# Mutating a minibinder against a bacterial YCII-related protein

A cysteine sits on a strand of the target, a bacterial YCII-related domain-containing protein, amid hydrophobic side chains and charged neighbours. A 71-residue minibinder meets this site with a strand, a loop and its second helix.

Target sequence: MIKYLVLAMRTPAWSDAAIEPHRQWLAAVREAGQLDCTGRFPDGSGGAYVVLAENLDAARELVFTDPIHTSGASDLTIYEWEITG

Starting binder: MTRRERLIQEFREEEERLLREFRENGEPSSIRVEGFSLAFDEESIKSEENIMLMTSAAMKAALRQVDKEEQ

This is the structural model for those sequences.
Amino acid sequence: MIKYLVLAMRTPAWSDAAIEPHRQWLAAVREAGQLDCTGRFPDGSGGAYVVLAENLDAARELVFTDPIHTSGASDLTIYEWEITG
Amino acid sequence: MTRRERLIQEFREEEERLLREFRENGEPSSIRVEGFSLAFDEESIKSEENIMLMTSAAMKAALRQVDKEEQ
């Protein structure tokens, strides 16, 4: 599997109501063995997490089910990580 | 050196600091460059690769903000 960095930046439509559904989604992804690490920006602008997927299409299919995306609370950007050096 | 180029260099230096801290203590502190920071969730970081990935996330977020301010 490949590591995909997901940058999640809050939109003006952000609501704290999105927090718990997002946490539950992360827990499910972790239980499936597809969550590598997580972090947050303390200024409240968003966060980042790393998922494991077979390819970019699979990563997008997984990540775009995240409630912070489907609810419109955050915009997600996915980057493929390649180890160089 | 532009602000953008300076931030990229500072994030690389911060990454190196965090990698040293991780090698020595196993508990990396937050990524902090100027007014930008990223906090790792508890026990989320298990390897140096995690630090490198999350430093890249913090840098990308910071550069997006700087690019907006300079447009």
């Amino acid at each position: 599997m490949i590591k995909y960095l997901v940058l999640a930046m809050r939109t003006p439509a952000w609501s704290d109501a999105a927090i718990e559904p997002h946490r539950q989604w992360l827990a499910a992804v972790r239980e499936a063995g597809q969550l590598d690490c997580t972090g947050r920006f303390p200024d409240g602008s968003g966060g980042a997490y790393v998922v494991l997927a077979e390819n970019l299409d699979a990563a997008r299919e997984l990540v775009f089910t995240d409630p912070i995306h489907t609810s419109g609370a955050s915009d997600l950007t996915i980057y493929e990580w390649e180890i160089t050096g | 050196m532009t602000r953008r180029e300076r931030l990229i260099q500072e994030f690389r230096e911060e990454e190196e600091r965090l990698l040293r801290e991780f090698r020595e203590n196993g508990e990396p502190s937050s990524i902090r460059v100027e007014g930008f920071s990223l906090a790792f969730d508890e026990e989320s970081i298990k390897s140096e690769e995690n630090i490198m990935l999350m430093t890249s996330a913090a840098m990308k977020a910071a550069l997006r903000q700087v690019d907006k301010e300079e447009q």

All structures and binding outcomes here are predicted, not measured. Each variant is made from the running best, initially the starting binder.

## D to L at position 41, A to R at position 57

The binder's loop residue D41 hydrogen-bonds to target T38, while A57, in its second helix, rests against target L5. Together, these mutations greatly decrease predicted affinity. The variant cannot be placed reliably on the target, and neither mutation can be blamed alone.

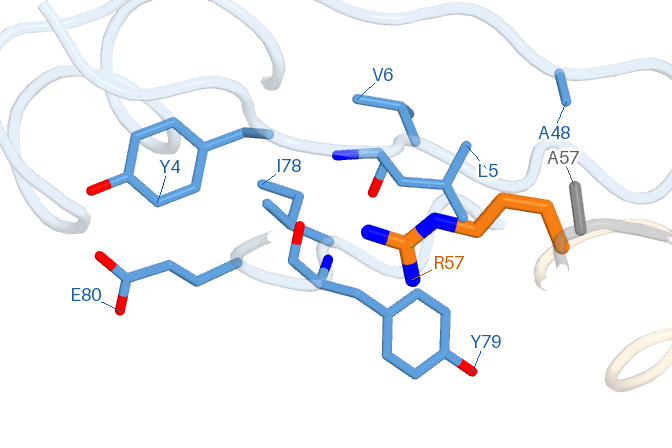
A to R at position 57, overlaid on the earlier pose, with the old side chain gray, the new orange, and target residues including L5, A48 and Y79 blue. Each close-up shows one of several predicted models, with close polar atoms joined by dashes; the discussion ignores those that don't recur across predictions.

## M to A at position 54

In the binder's second helix, M54 lies against target C37, T38, G39 and A48. Of the two designs, the better predicted binder is by far the running best. No dependable pose emerges, but alanine probably leaves a cavity.

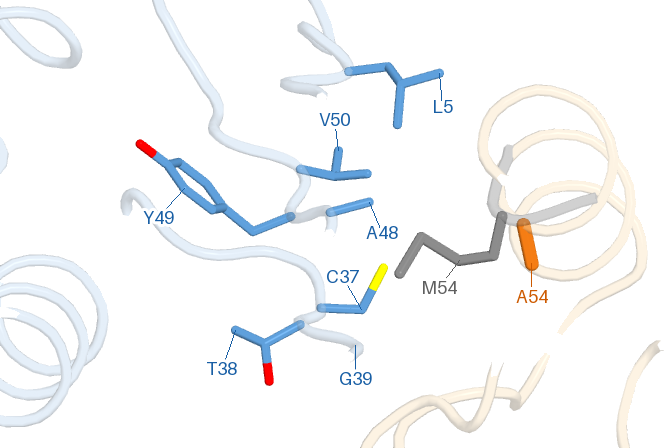
M to A at position 54, near target C37, T38, G39 and A48.

## A to L at position 57, R to E at position 64

Binder A57 contacts target L5, while R64, further along the helix, grazes target M9 and T77. Predicted binding goes down. With the docking uncertain, added bulk and charge reversal both remain possible causes.

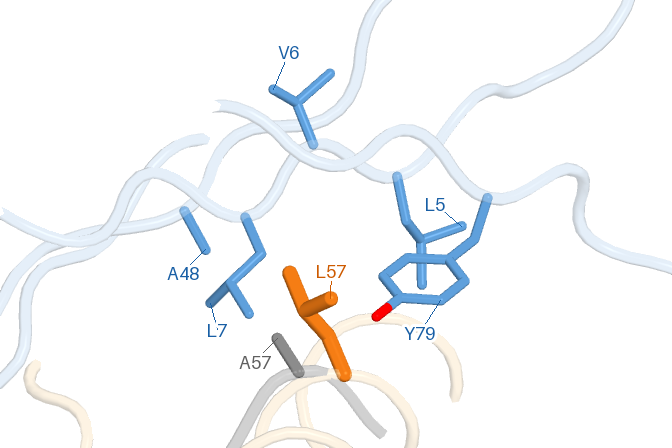
A to L at position 57, near target L5, L7 and Y79.

## S to L at position 37, M to F at position 54

On the binder's strand, S37 brushes target F41 and P42; binder M54 covers target C37 through G39 and A48. The pair sharply decreases modelled affinity. No convincing complex results. A rigid ring may fit poorly where methionine can flex, though the leucine could also contribute.

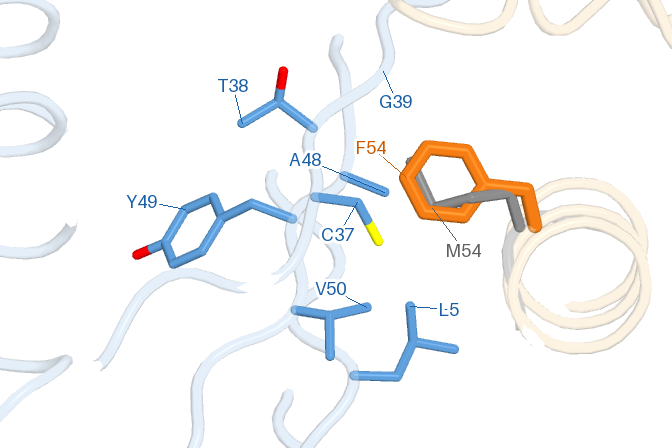
M to F at position 54, near target C37, T38 and A48.

## L to A at position 53, K to N at position 60

Along the binder's helix, L53 touches target V50 and W81, and K60 touches target Y79. The running best is expected to bind better than this variant. The new pose is uncertain, but shortening either side chain could sacrifice hydrophobic packing.

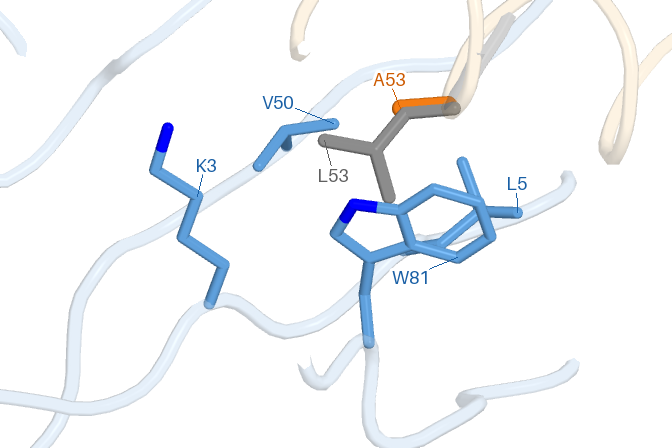
L to A at position 53, near target V50 and W81.

## I to P at position 45

The binder's loop residue I45 only skims target C37. Predicted binding stays about level, and the mutation is not kept. Proline lightly touches target D36 and C37, and binder S44 gains a hydrogen bond to target T38, apparently with little net benefit.

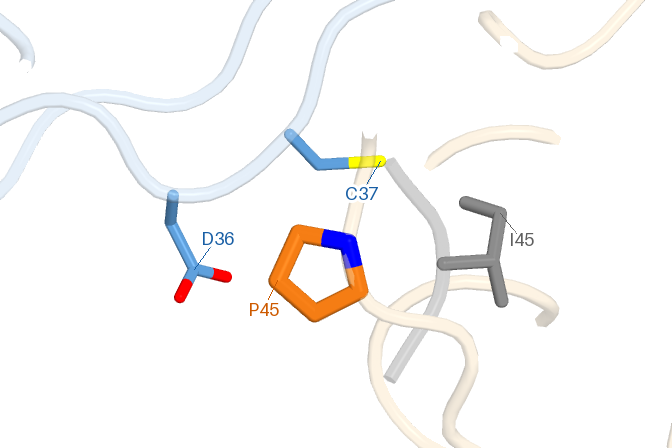
I to P at position 45, beside target D36 and C37.

## A to Q at position 57

Binder A57 sets its methyl group against target L5. This mutation greatly decreases predicted affinity. The variant finds no reliable pose. Space here is probably tight, a reading consistent with the earlier arginine and leucine variants.

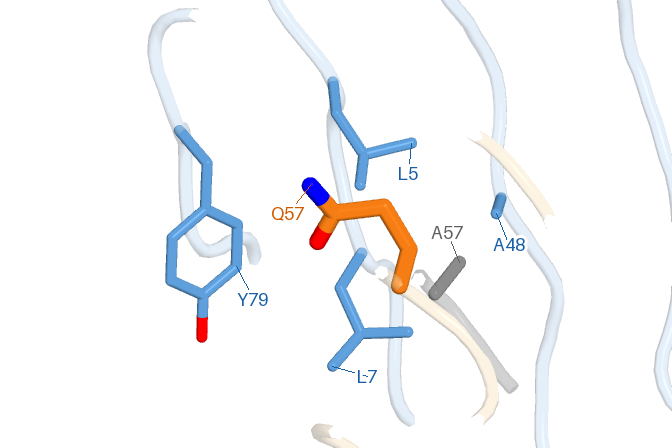
A to Q at position 57, overlaid on the earlier pose near target L5, L7, A48 and Y79.

## N to D at position 50

In the binder's helix, N50 hydrogen-bonds to target D36 and touches C37. The better predicted binder is the variant, which becomes the running best. D50 forms a salt bridge with target K3, and binder K46 gains a hydrogen bond to the backbone of target D36. These gains plausibly outweigh repulsion between the two nearby aspartates.

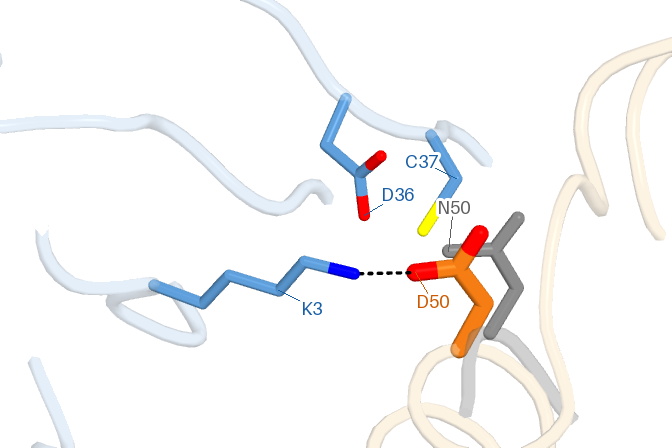
N to D at position 50, near target K3, D36 and C37.

## D to N at position 41

Binder D41 holds target T38 through backbone pairing and a further hydrogen bond. Computed binding goes down. Asparagine preserves both interactions, suggesting that the negative charge matters, perhaps because target R40 is close.

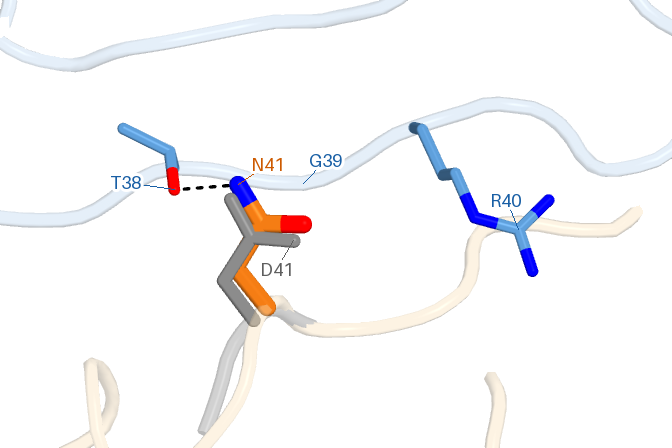
D to N at position 41, beside target T38, G39 and R40.

## E to Q at position 49

The binder's helical E49 forms a salt bridge with target K3, hydrogen-bonds to W81 and touches I83. The mutation decreases predicted affinity. Glutamine still contacts target K3 and W81, but its neutral hydrogen bond to the lysine is probably a poor substitute for the charge pair.

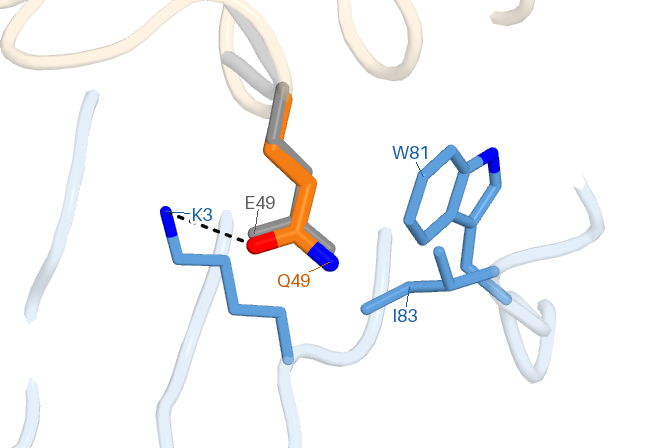
E to Q at position 49, near target K3, W81 and I83.

## A to D at position 39

On the binder's strand, A39 pairs backbone to backbone with target R40. The variant is predicted to bind better and becomes the running best. Aspartate retains the pairing, adds a salt bridge to that arginine and contacts target P42. Engaging both the arginine's backbone and its side chain likely explains the gain.

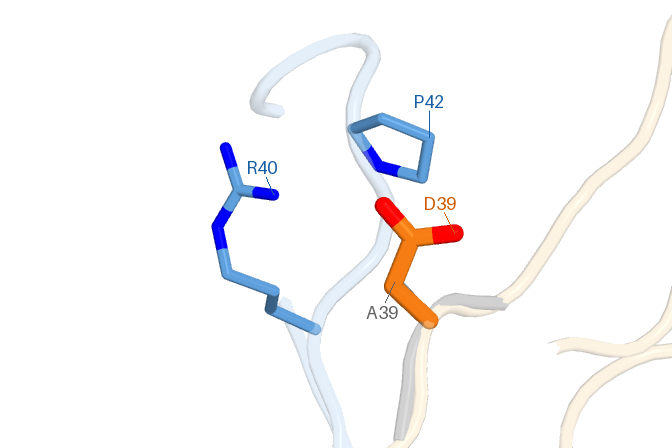
A to D at position 39, beside target R40 and P42.

## D to L at position 41

Binder D41 still hydrogen-bonds to target T38. With leucine as the only mutation, predicted binding falls. Backbone pairing survives and packing extends to target G39 and R40, but the other hydrogen bond disappears. As with asparagine, losing the charge is a plausible cause.

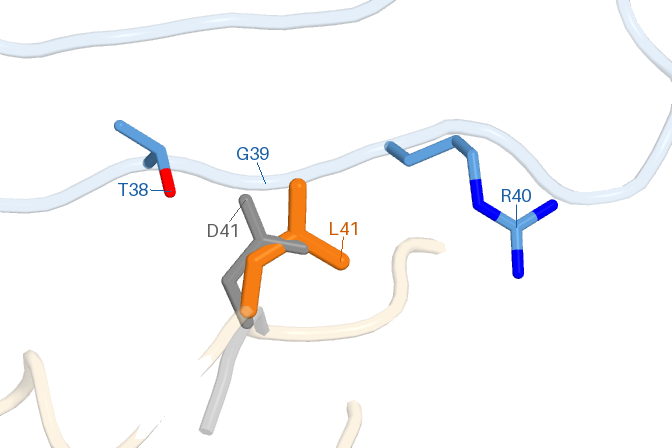
D to L at position 41, beside target T38, G39 and R40.

## T to V at position 55

In the binder's second helix, T55 has no lasting target contact. The mutation leaves modelled affinity essentially unaltered and is not kept. Valine makes no steady contact either, which probably explains the indifference, although binder E49 loses its packing against target W81.

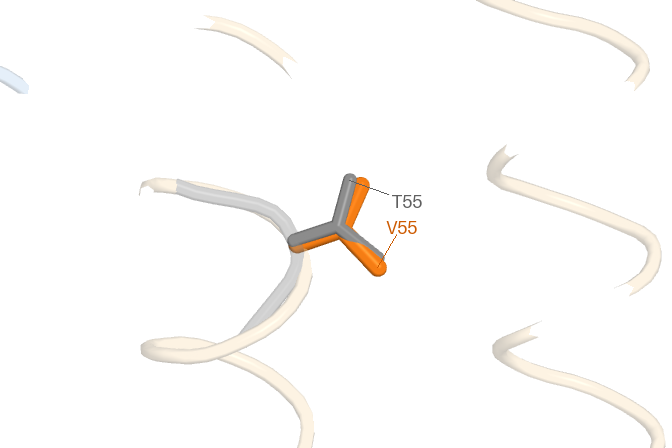
T to V at position 55, with no target residue close enough to show.

## E to R at position 10, I to P at position 45

E10, in the binder's first helix, has no persistent target contact, and binder I45 grazes target C37. The variant is the better predicted binder, so both mutations carry forward.

R10 makes no steady contact, while P45 settles against target C37. The loop's contacts shift: binder E42 gains a salt bridge to target R23 and a hydrogen bond to T38, and binder E43 leans on target R30. Binder D41 and S44 lose hydrogen bonds to target T38. Proline may favor this arrangement, but it was neutral alone in an earlier design, so neither mutation earns sole credit.

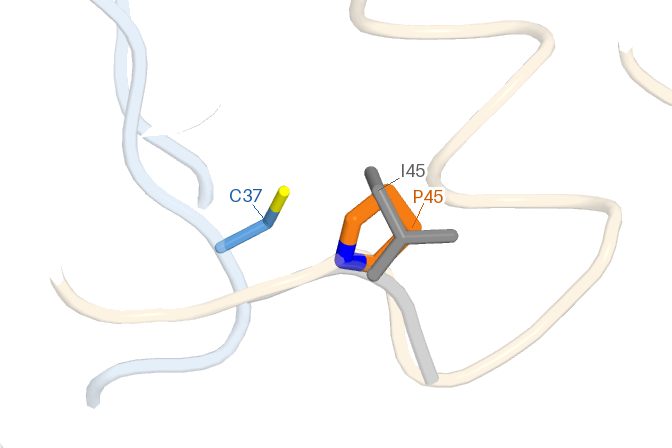
I to P at position 45, beside target C37.

## E to R at position 43

The binder's loop residue E43 forms a salt bridge with target R30, touches L35 and C37, and hydrogen-bonds to T38. Expected binding goes down. Arginine merely brushes target D36, and binder E42 loses its bridge to target R23. Repulsion from the target's arginines probably displaces the loop.

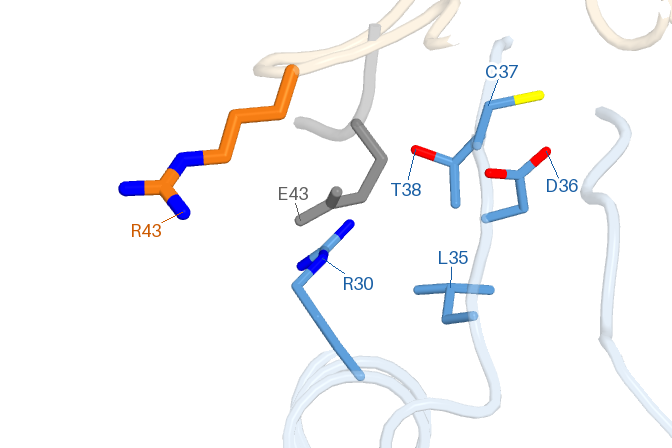
E to R at position 43, near target R30, L35, D36, C37 and T38.

## K to W at position 60

Binder K60 lies against target Y79. This mutation decreases predicted affinity. Tryptophan keeps that contact, so local packing offers no clear explanation. Elsewhere, binder E42 loses its interactions with target R23 and T38.

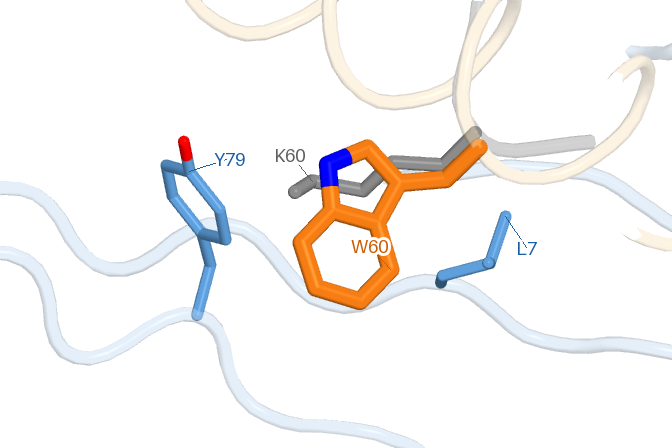
K to W at position 60, near target L7 and Y79.

## The resulting binder

The overall best carries E to R at position 10, A to D at position 39, I to P at position 45 and N to D at position 50. It is predicted to bind far better than the start, with a confidently modelled interface.

Final sequence: MTRRERLIQRFREEEERLLREFRENGEPSSIRVEGFSLDFDEESPKSEEDIMLMTSAAMKAALRQVDKEEQ

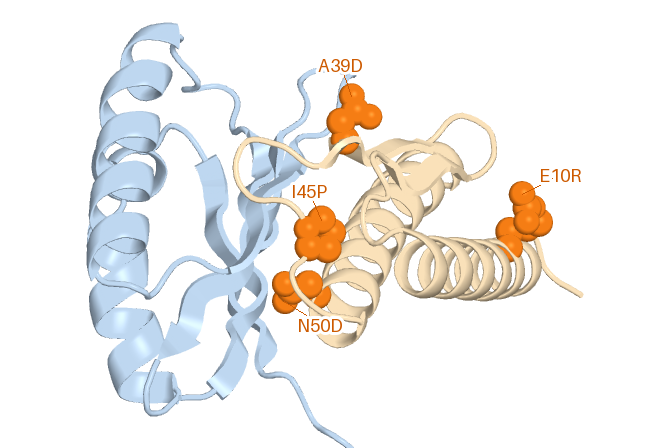
The final complex, with the target pale blue, the binder pale orange and mutated side chains as orange spheres.

## What this target wants

The predictions favor backbone pairing from binder positions 39, 41 and 43 to target R40 and T38, supported by acidic side chains. Binder D39 meets target R40, binder E42 and E43 face the target's R23 and R30 patch, and binder E49 and D50 share target K3. Aspartate is also preferred at position 41. Proline at 45 is favored together with arginine at 10.

Along the binder's helix, the models favor methionine at 54, over target C37 and A48, and a small alanine at 57, against target L5. Binder L53 and K60 seem worth keeping, though L53 is never tested alone. The predictions argue against truncating position 54, enlarging 57, placing tryptophan at 60, neutralizing 41 or 49, and reversing the charge at 43.